Target, leucine-rich repeat-containing protein 40-like isoform X2 from Pectinidae (possibly a single domain): MAAEAALVAQRLQEAQENNKIELNMSDNKLSEFPEEMSEMTDIQTLDISKNQFTCLPDVVYQYSKLHRLKLDHNHISDIDVERLIQMSSLQEVDLRGNPLSPEAKCRLQESSIKVLLDRPEEGDS

Starting binder, a nanobody (VHH): QVQLVESGGGLVQPRGSLRLSCAASGFTFSRYQMSWYRQAPGKEREMVSTISISGRHTNYSDSVKGRFTISRDNAKNTVYLHMNSLKPEDTAVYYCNANSAEYDPWGQGTQVTVSS

Modelled complex:
């Protein structure tokens, strides 16, 4: 807990100080965003993979310059698919290793966003 | 088993055109987005274009927008890349892939060479 929080704070400070457009917060046992994330509006690449999110934090939908979003290996089951699809800058999203509904998977794949999803299980029918 | 077989590459003059094809088998093709990638010598594989499951929605890298067109034929399990206004920097091996888990196979690719 304390070590993960310290690492997260360091990565946020480095991104802010260096005007970085890429932020990697992967593998930190996060389930919610630090408040500082709401002010990082220039992010183009966000990696929050391998954390403990159950939903996509609302602030992500406000990143108007976001191109790539890595969400793989979380516990996301609650995602506003239509809102995600309407993010005009978003080109790629990785959602592998999340418990998404079949309906969400289908809707995401009928969009202009490149969506990485788990392979369908053999015998789905 | 999943198989992806790219074809249609070749040597072409600048400003020329080529049509690439990718025949897919071993999975339910119509349930997957398909993408084209390319890899030039000494460079990492990069995404070129992606097409939705119905074919209605497409996405292109900035380097090919307006010049390349992706399409698919779900009845033939085939995805295409129509390349127009080719440039020497388009020289690469081109691959198709289904947008799915890390276990997606890659085909052999098809070489596109644009003479300088």
């Amino acid at each position: 807990m304390a070590a993960e929080a310290a690492l997260v704070a360091q990565r946020l400070q480095e991104a802010q100080e260096n005007n970085k457009i890429e932020l990697n917060m992967s593998d930190n046992k996060l389930s919610e965003f630090p408040e500082e994330m709401s002010e990082m509006t220039d992010i183009q690449t966000l990696d929050i993979s391998k954390n403990q999110f159950t939903c996509l934090p609302d602030v992500v939908y406000q990143y108007s310059k976001l191109h790539r979003l890595k969400l793989d290996h979380n516990h996301i089951s609650d995602i506003d698919v239509e809102r995600l699809i309407q993010m005009s800058s978003l080109q790629e999203v990785d959602l592998r290793g999340n418990p998404l509904s079949p309906e969400a998977k289908c809707r995401l794949q009928e969009s202009s966003i490149k969506v990485l999803l788990d392979r369908p299980e053999e015998g789905d029918s | 088993q999943v198989q992806l077989v790219e074809s249609g590459g070749g040597l072409v003059q600048p400003r020329g055109s080529l049509r690439l094809s990718c025949a897919a088998s071993g999975f339910t093709f119509s349930r997957y987005q398909m993408s084209w990638y390319r890899q030039a010598p000494g460079k990492e594989r990069e995404m070129v274009s992606t097409i939705s499951i119905s074919g209605r929605h497409t996405n292109y890298s900035d380097s090919v927008k307006g010049r390349f067109t992706i399409s698919r034929d779900n009845a033939k399990n085939t995805v295409y890349l129509h390349m127009n206004s080719l440039k020497p920097e388009d020289t690469a091996v081109y691959y198709c892939n289904a947008n799915s888990a890390e276990y997606d196979p890659w085909g052999q690719g098809t070489q596109v060479t644009v003479s300088s």

The site lay mainly along target L108 to P120, running from a helix through a loop and a short strand into another loop. The nanobody's CDR2 gathered around target E110, its Q33 hydrogen-bonded to the target backbone, and its Y37, T50 and N99 met target K114. All structures and binding effects here were computed, not measured. Numbering is sequential along each chain rather than by an antibody scheme. Swaps are always in the binder, and each variant was compared with the parent sequence, meaning the best design at that point.

The first variant was R31M/Q33W/N99Q/E102W. R31's backbone had bonded to target Q109, and Q33 to the backbone of target S111, I113 and V115. N99 had rested against target K114, while E102 grazed target R96. Predicted binding was greatly reduced, and no reliable pose emerged. A bulky tryptophan could not reproduce glutamine's set of hydrogen bonds, which made Q33W a plausible cause, though it was not isolated.

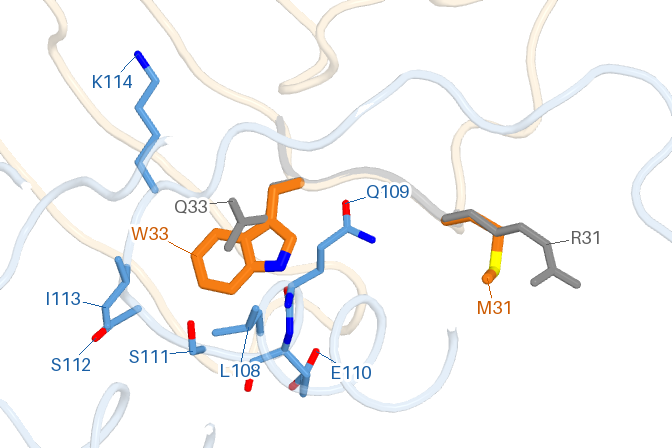
Q33W and R31M laid onto the parent's pose beside target L108 to K114, with old side chains gray, new ones orange and target residues blue. Only one of the repeated predictions is pictured each time, with dashes for its possible hydrogen bonds; the description keeps to bonds found in a majority of the models.

R31L/Y32T/H57D/N59S changed R31 again, along with Y32, which had touched target P120, H57, which had lain across target E110 to S112, and N59, bonded to the backbone of target S112. It ranked far lower and could not be placed with confidence. An aspartate near target E110 may have been repelled, and losing the tyrosine ring may have added to the cost.

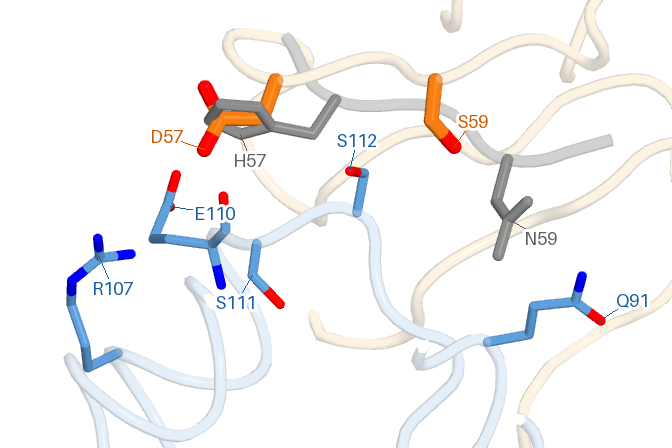
H57D and N59S with target Q91, R107 and E110 to S112.

D104G removed a CDR3 side chain that had only brushed target R119. This variant was predicted to bind better and became the parent sequence. Glycine's contact was just as marginal, but binder Q33 gained a backbone hydrogen bond to target Q109. Added flexibility may have let the loop settle differently, though the local contacts did not explain the gain.

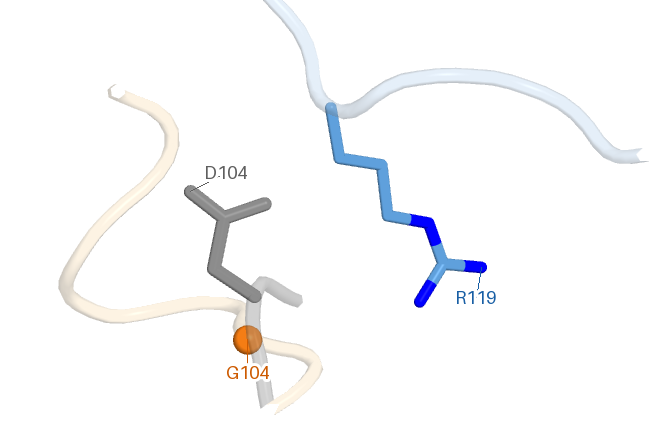
D104G beside target R119.

I53R replaced a CDR2 isoleucine that had leaned on target Q109 and E110 and shared a backbone hydrogen bond with Q109. The modelled interaction got weaker. Arginine kept those contacts and reached the backbone of target C106, but binder Q33 lost its bond to the backbone of target Q109. Accommodating the long side chain may have disturbed that neighbouring contact.

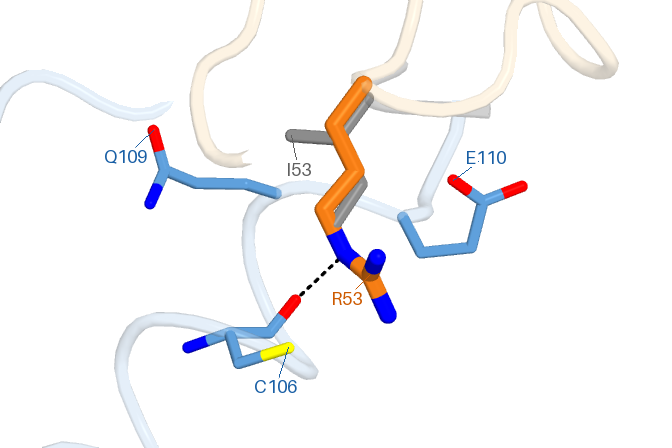
I53R with target C106, Q109 and E110.

In R31L/H57N/N59S/G104W, the old residues had contacted target Q109, E110 to S112, S112 and, faintly, R119, respectively. The combination was predicted to impair binding. L31 and S59 preserved their predecessors' hydrogen bonds, N57 bonded to target E110, and W104 found no lasting partner. Elsewhere, binder Q33 lost its bonds to target Q109 and binder T50 came away from target K114, losses that may have outweighed the new bonds.

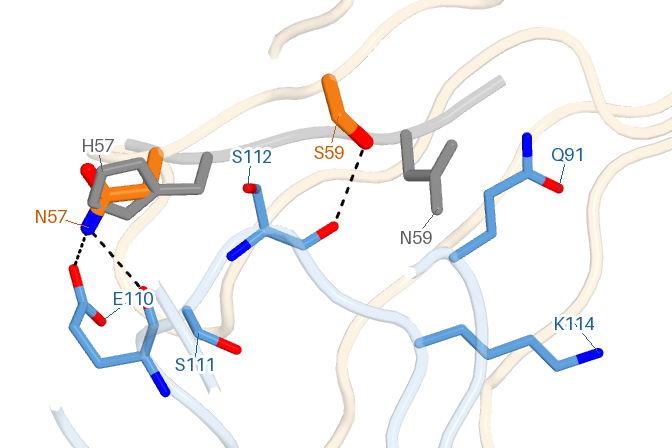
H57N and N59S with target Q91, E110 to S112 and K114.

Next came T28S/R31L/S54N/Y103F. T28 had lacked a steady contact, R31 had its backbone bond to target Q109, S54 had held target E110 through both backbone and hydroxyl, and Y103 had lain against target R96. The variant ranked lower. L31 kept its bond and S28 skimmed the target's tail, but F103 lost contact and N54 merely rested on target E110, from which binder S52 and H57 also lost interactions. A loosened hold on that glutamate was a likely contributor.

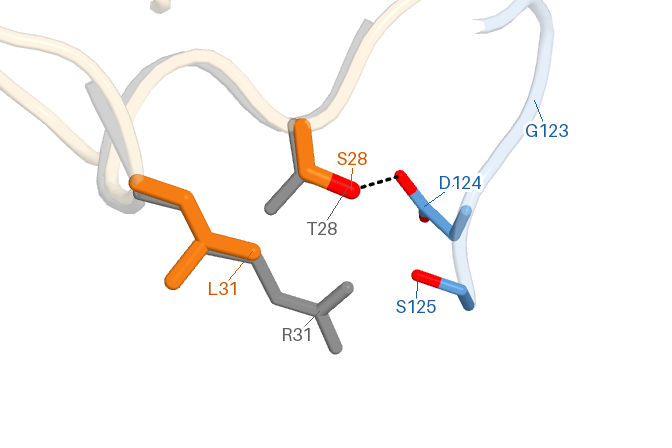
T28S and R31L near target G123, D124 and S125.

G26L altered a CDR1 glycine whose backbone had bonded to that of target G123. Predicted binding was essentially unchanged, so the parent sequence stayed. Leucine made no persistent contact, suggesting that this peripheral bond was worth little.

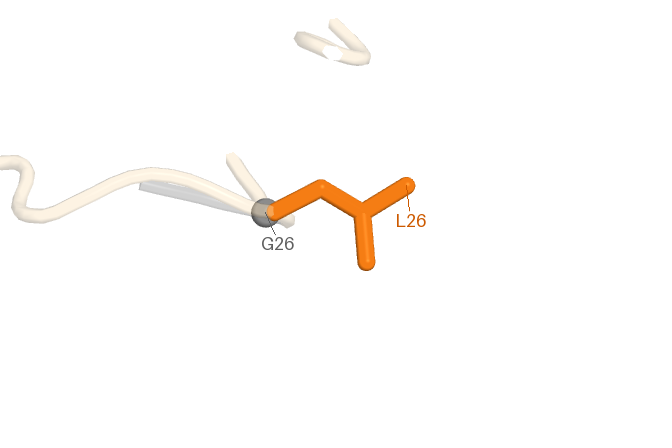
G26L, with no target residue close enough to draw.

F27W/I53V/N99S/G104D involved F27, against target P120; I53, on target Q109 and E110; N99, by then backbone-bonded to target L117; and G104, near target R119. It was predicted to bind worse. The pose shifted: V53 retained only its side-on contact with target Q109, S99 met target K114, and W27 and D104 had no stable partners. Lost backbone bonds may have mattered, as may undoing D104G, but their effects could not be separated.

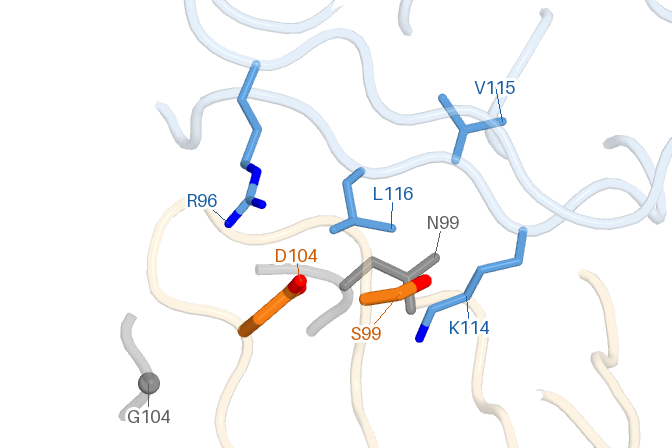
N99S and G104D with target R96 and K114 to L116.

R31E reversed the charge of a CDR1 residue that had bonded to target Q109 through its backbone. It ranked about level and was not carried forward. Glutamate made the same bond, as would be expected of a contact that does not use the side chain.

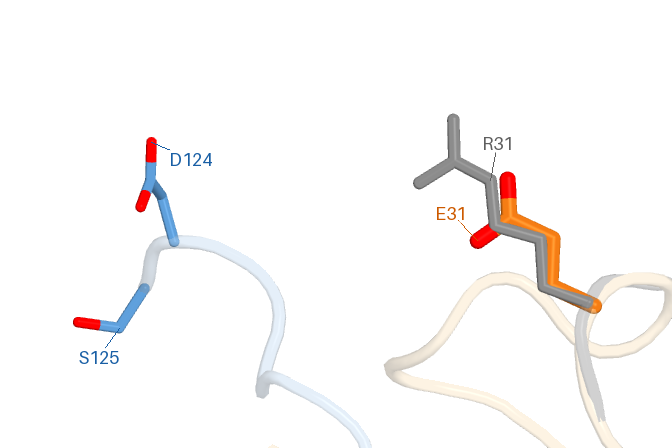
R31E with target D124 and S125.

Before T50N/I53T/S100Q/A101Y, T50 had touched target K114, I53 target Q109 and E110, and S100 target R119, while A101 had no consistent partner. Predicted binding was improved, and all four swaps entered the parent sequence. N50 stayed on target K114, and T53 kept the backbone bond while adding a hydrogen bond to target E110. Q100 bonded to target Q109 and stretched along L117 to R119, and binder Y101 lay against that arginine. A hydroxyl beside the glutamate and fuller coverage by CDR3 plausibly outweighed some lost bonds at binder Q33, although no single swap could be credited.

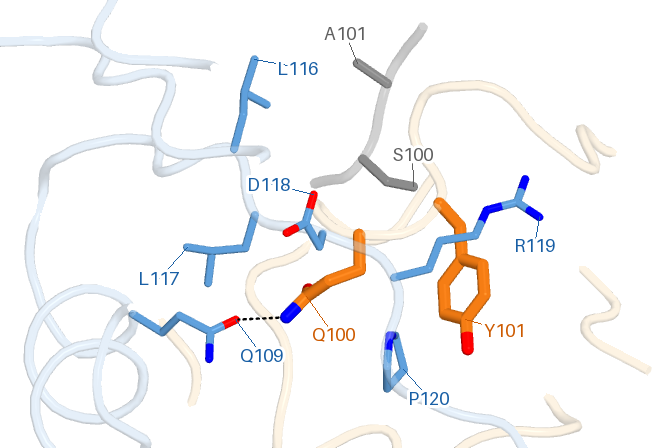
S100Q and A101Y with target Q109 and L116 to P120.

R56K exchanged a CDR2 arginine that, in this parent's model, only just reached target E110. The modelled interaction stayed about as strong, and arginine was retained. Lysine offered the same charge and the same glancing contact, which probably explained the tie.

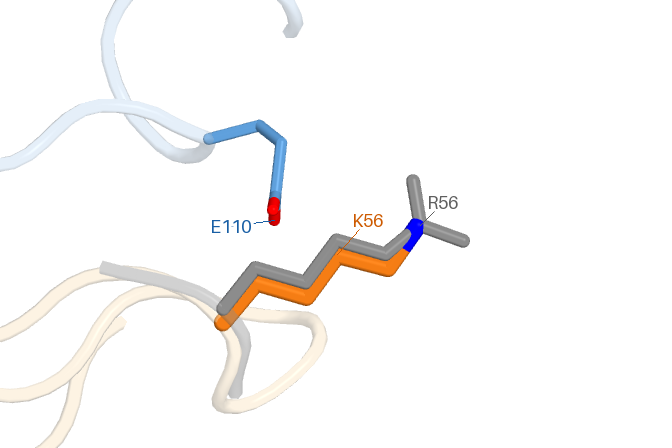
R56K beside target E110.

Y103D replaced a CDR3 tyrosine that had been resting on target R96 and hydrogen-bonding to it. The variant ranked higher and became the parent sequence. Aspartate formed a salt bridge with target R119 instead. Since this swap came alone, the gain belonged to it, most likely because the charge pair was worth more than the tyrosine's contacts.

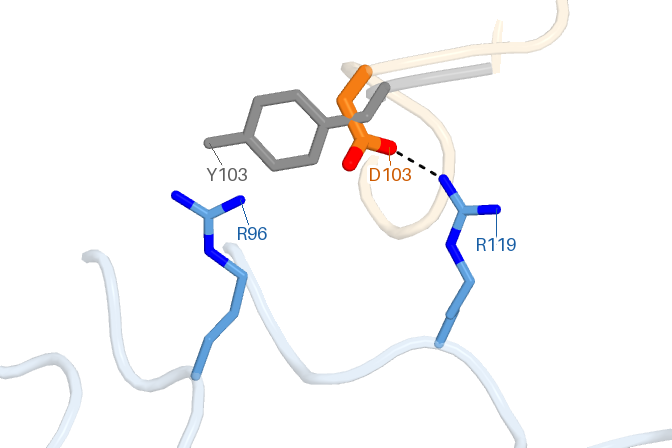
Y103D with target R96 and R119.

R31V/S35I/N50F/Y101I put hydrophobic residues where R31 had bonded to target Q109, S35 had grazed target K114, N50 had sat against that lysine, and Y101 had covered target R119. Predicted binding fell sharply. V31 and I101 kept the old contacts, I35 and F50 both pressed on target K114, and binder Q100 lost touch with target R119. Crowding a charged lysine with groups that cannot hydrogen-bond to it may have been costly, even though F50 also reached target S112 and I113.

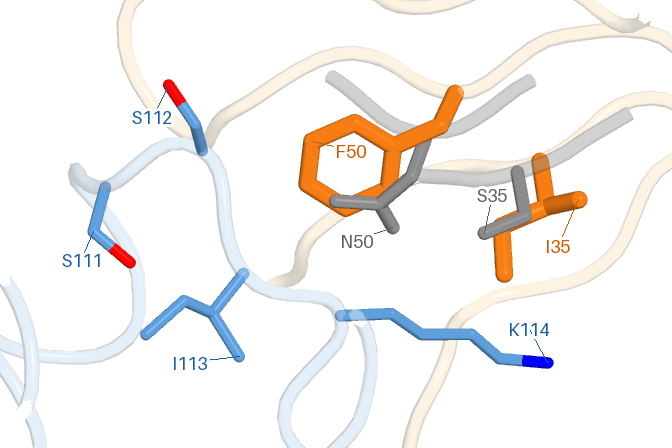
N50F and S35I with target S111 to K114.

T53A/S54T/Q100L/G104T changed four hydrogen-bonding residues: T53 and S54 had bonded to target E110, Q100 to target Q109, and G104, by now, through its backbone to target R119. It was predicted to bind far worse. T54 kept its bonds, but A53 retained only the backbone link to target Q109, L100 made only faint contacts, and T104 had no steady one. The combined loss of polar contacts in CDR2 and CDR3 was the likely reason.

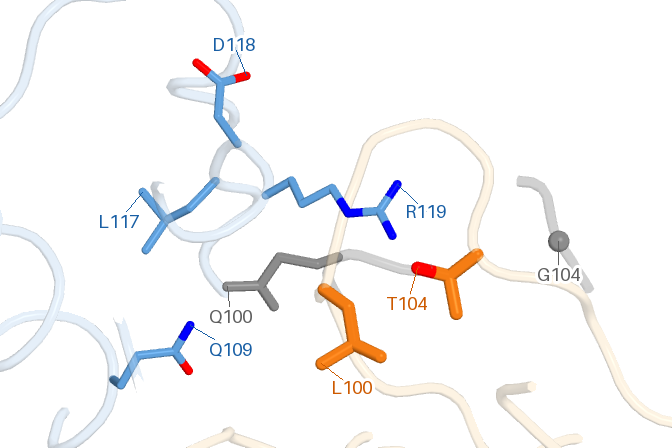
Q100L and G104T with target Q109 and L117 to R119.

R31S shortened the residue whose backbone had bonded to target Q109. There was no appreciable change in predicted binding, and the parent sequence stood. Serine preserved the bond, again suggesting that this side chain mattered little.

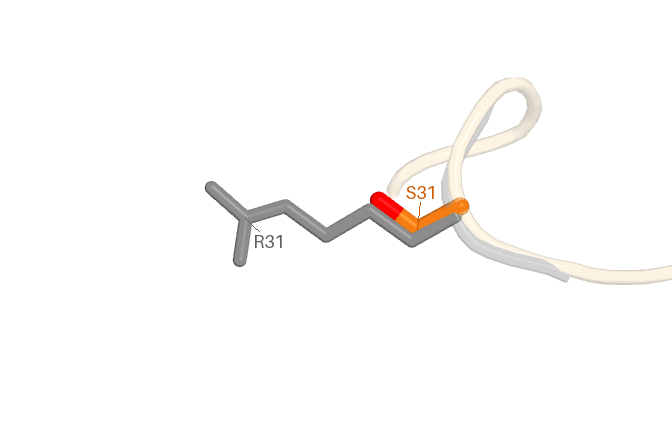
R31S, with no target residue near enough to be shown.

The best design overall carried T50N/I53T/S100Q/A101Y/Y103D/D104G. It ranked far higher than the start, with a confidently predicted interface.

Final sequence: QVQLVESGGGLVQPRGSLRLSCAASGFTFSRYQMSWYRQAPGKEREMVSNISTSGRHTNYSDSVKGRFTISRDNAKNTVYLHMNSLKPEDTAVYYCNANQYEDGPWGQGTQVTVSS

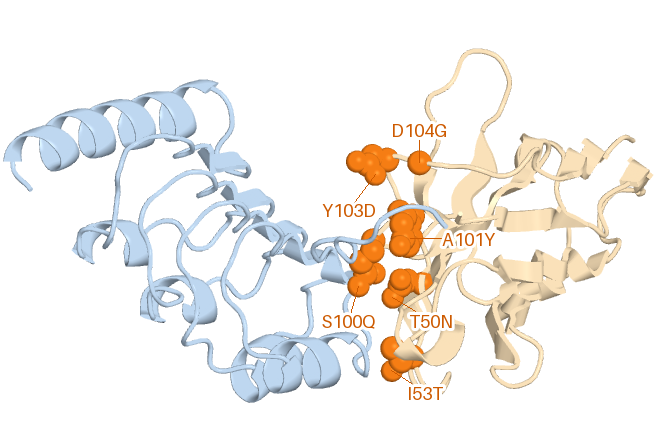
The whole final complex, with the target pale blue, the binder pale orange and side chains that differ from the start as orange spheres.

For this target, the predictions favored a largely polar interface. Target E110 was best served by small hydroxyl side chains at binder 52, 53 and 54, with R56 supplying a positive charge and H57 lying alongside. Binder Q33 used its amide on the exposed backbone of target Q109, I113 and V115. Target K114 sat among binder Y37, M47, N50 and N99, with a salt bridge from E102. Toward target L117 to R119, the favored CDR3 had a long polar glutamine at 100, an aromatic at 101, an acid at 103 and glycine at 104. Only the last two preferences were supported by single-swap gains.

The predictions argued against arginine at binder 53 and, less directly because those swaps came in groups, against bulk at 33, hydrophobic crowding at 35 and 50, an acid at 57, and removing the hydrogen-bonding groups at 53 and 100 or the hydroxyl at 54. Binder positions 26 and 31 tolerated the single swaps tried there but offered no predicted gain.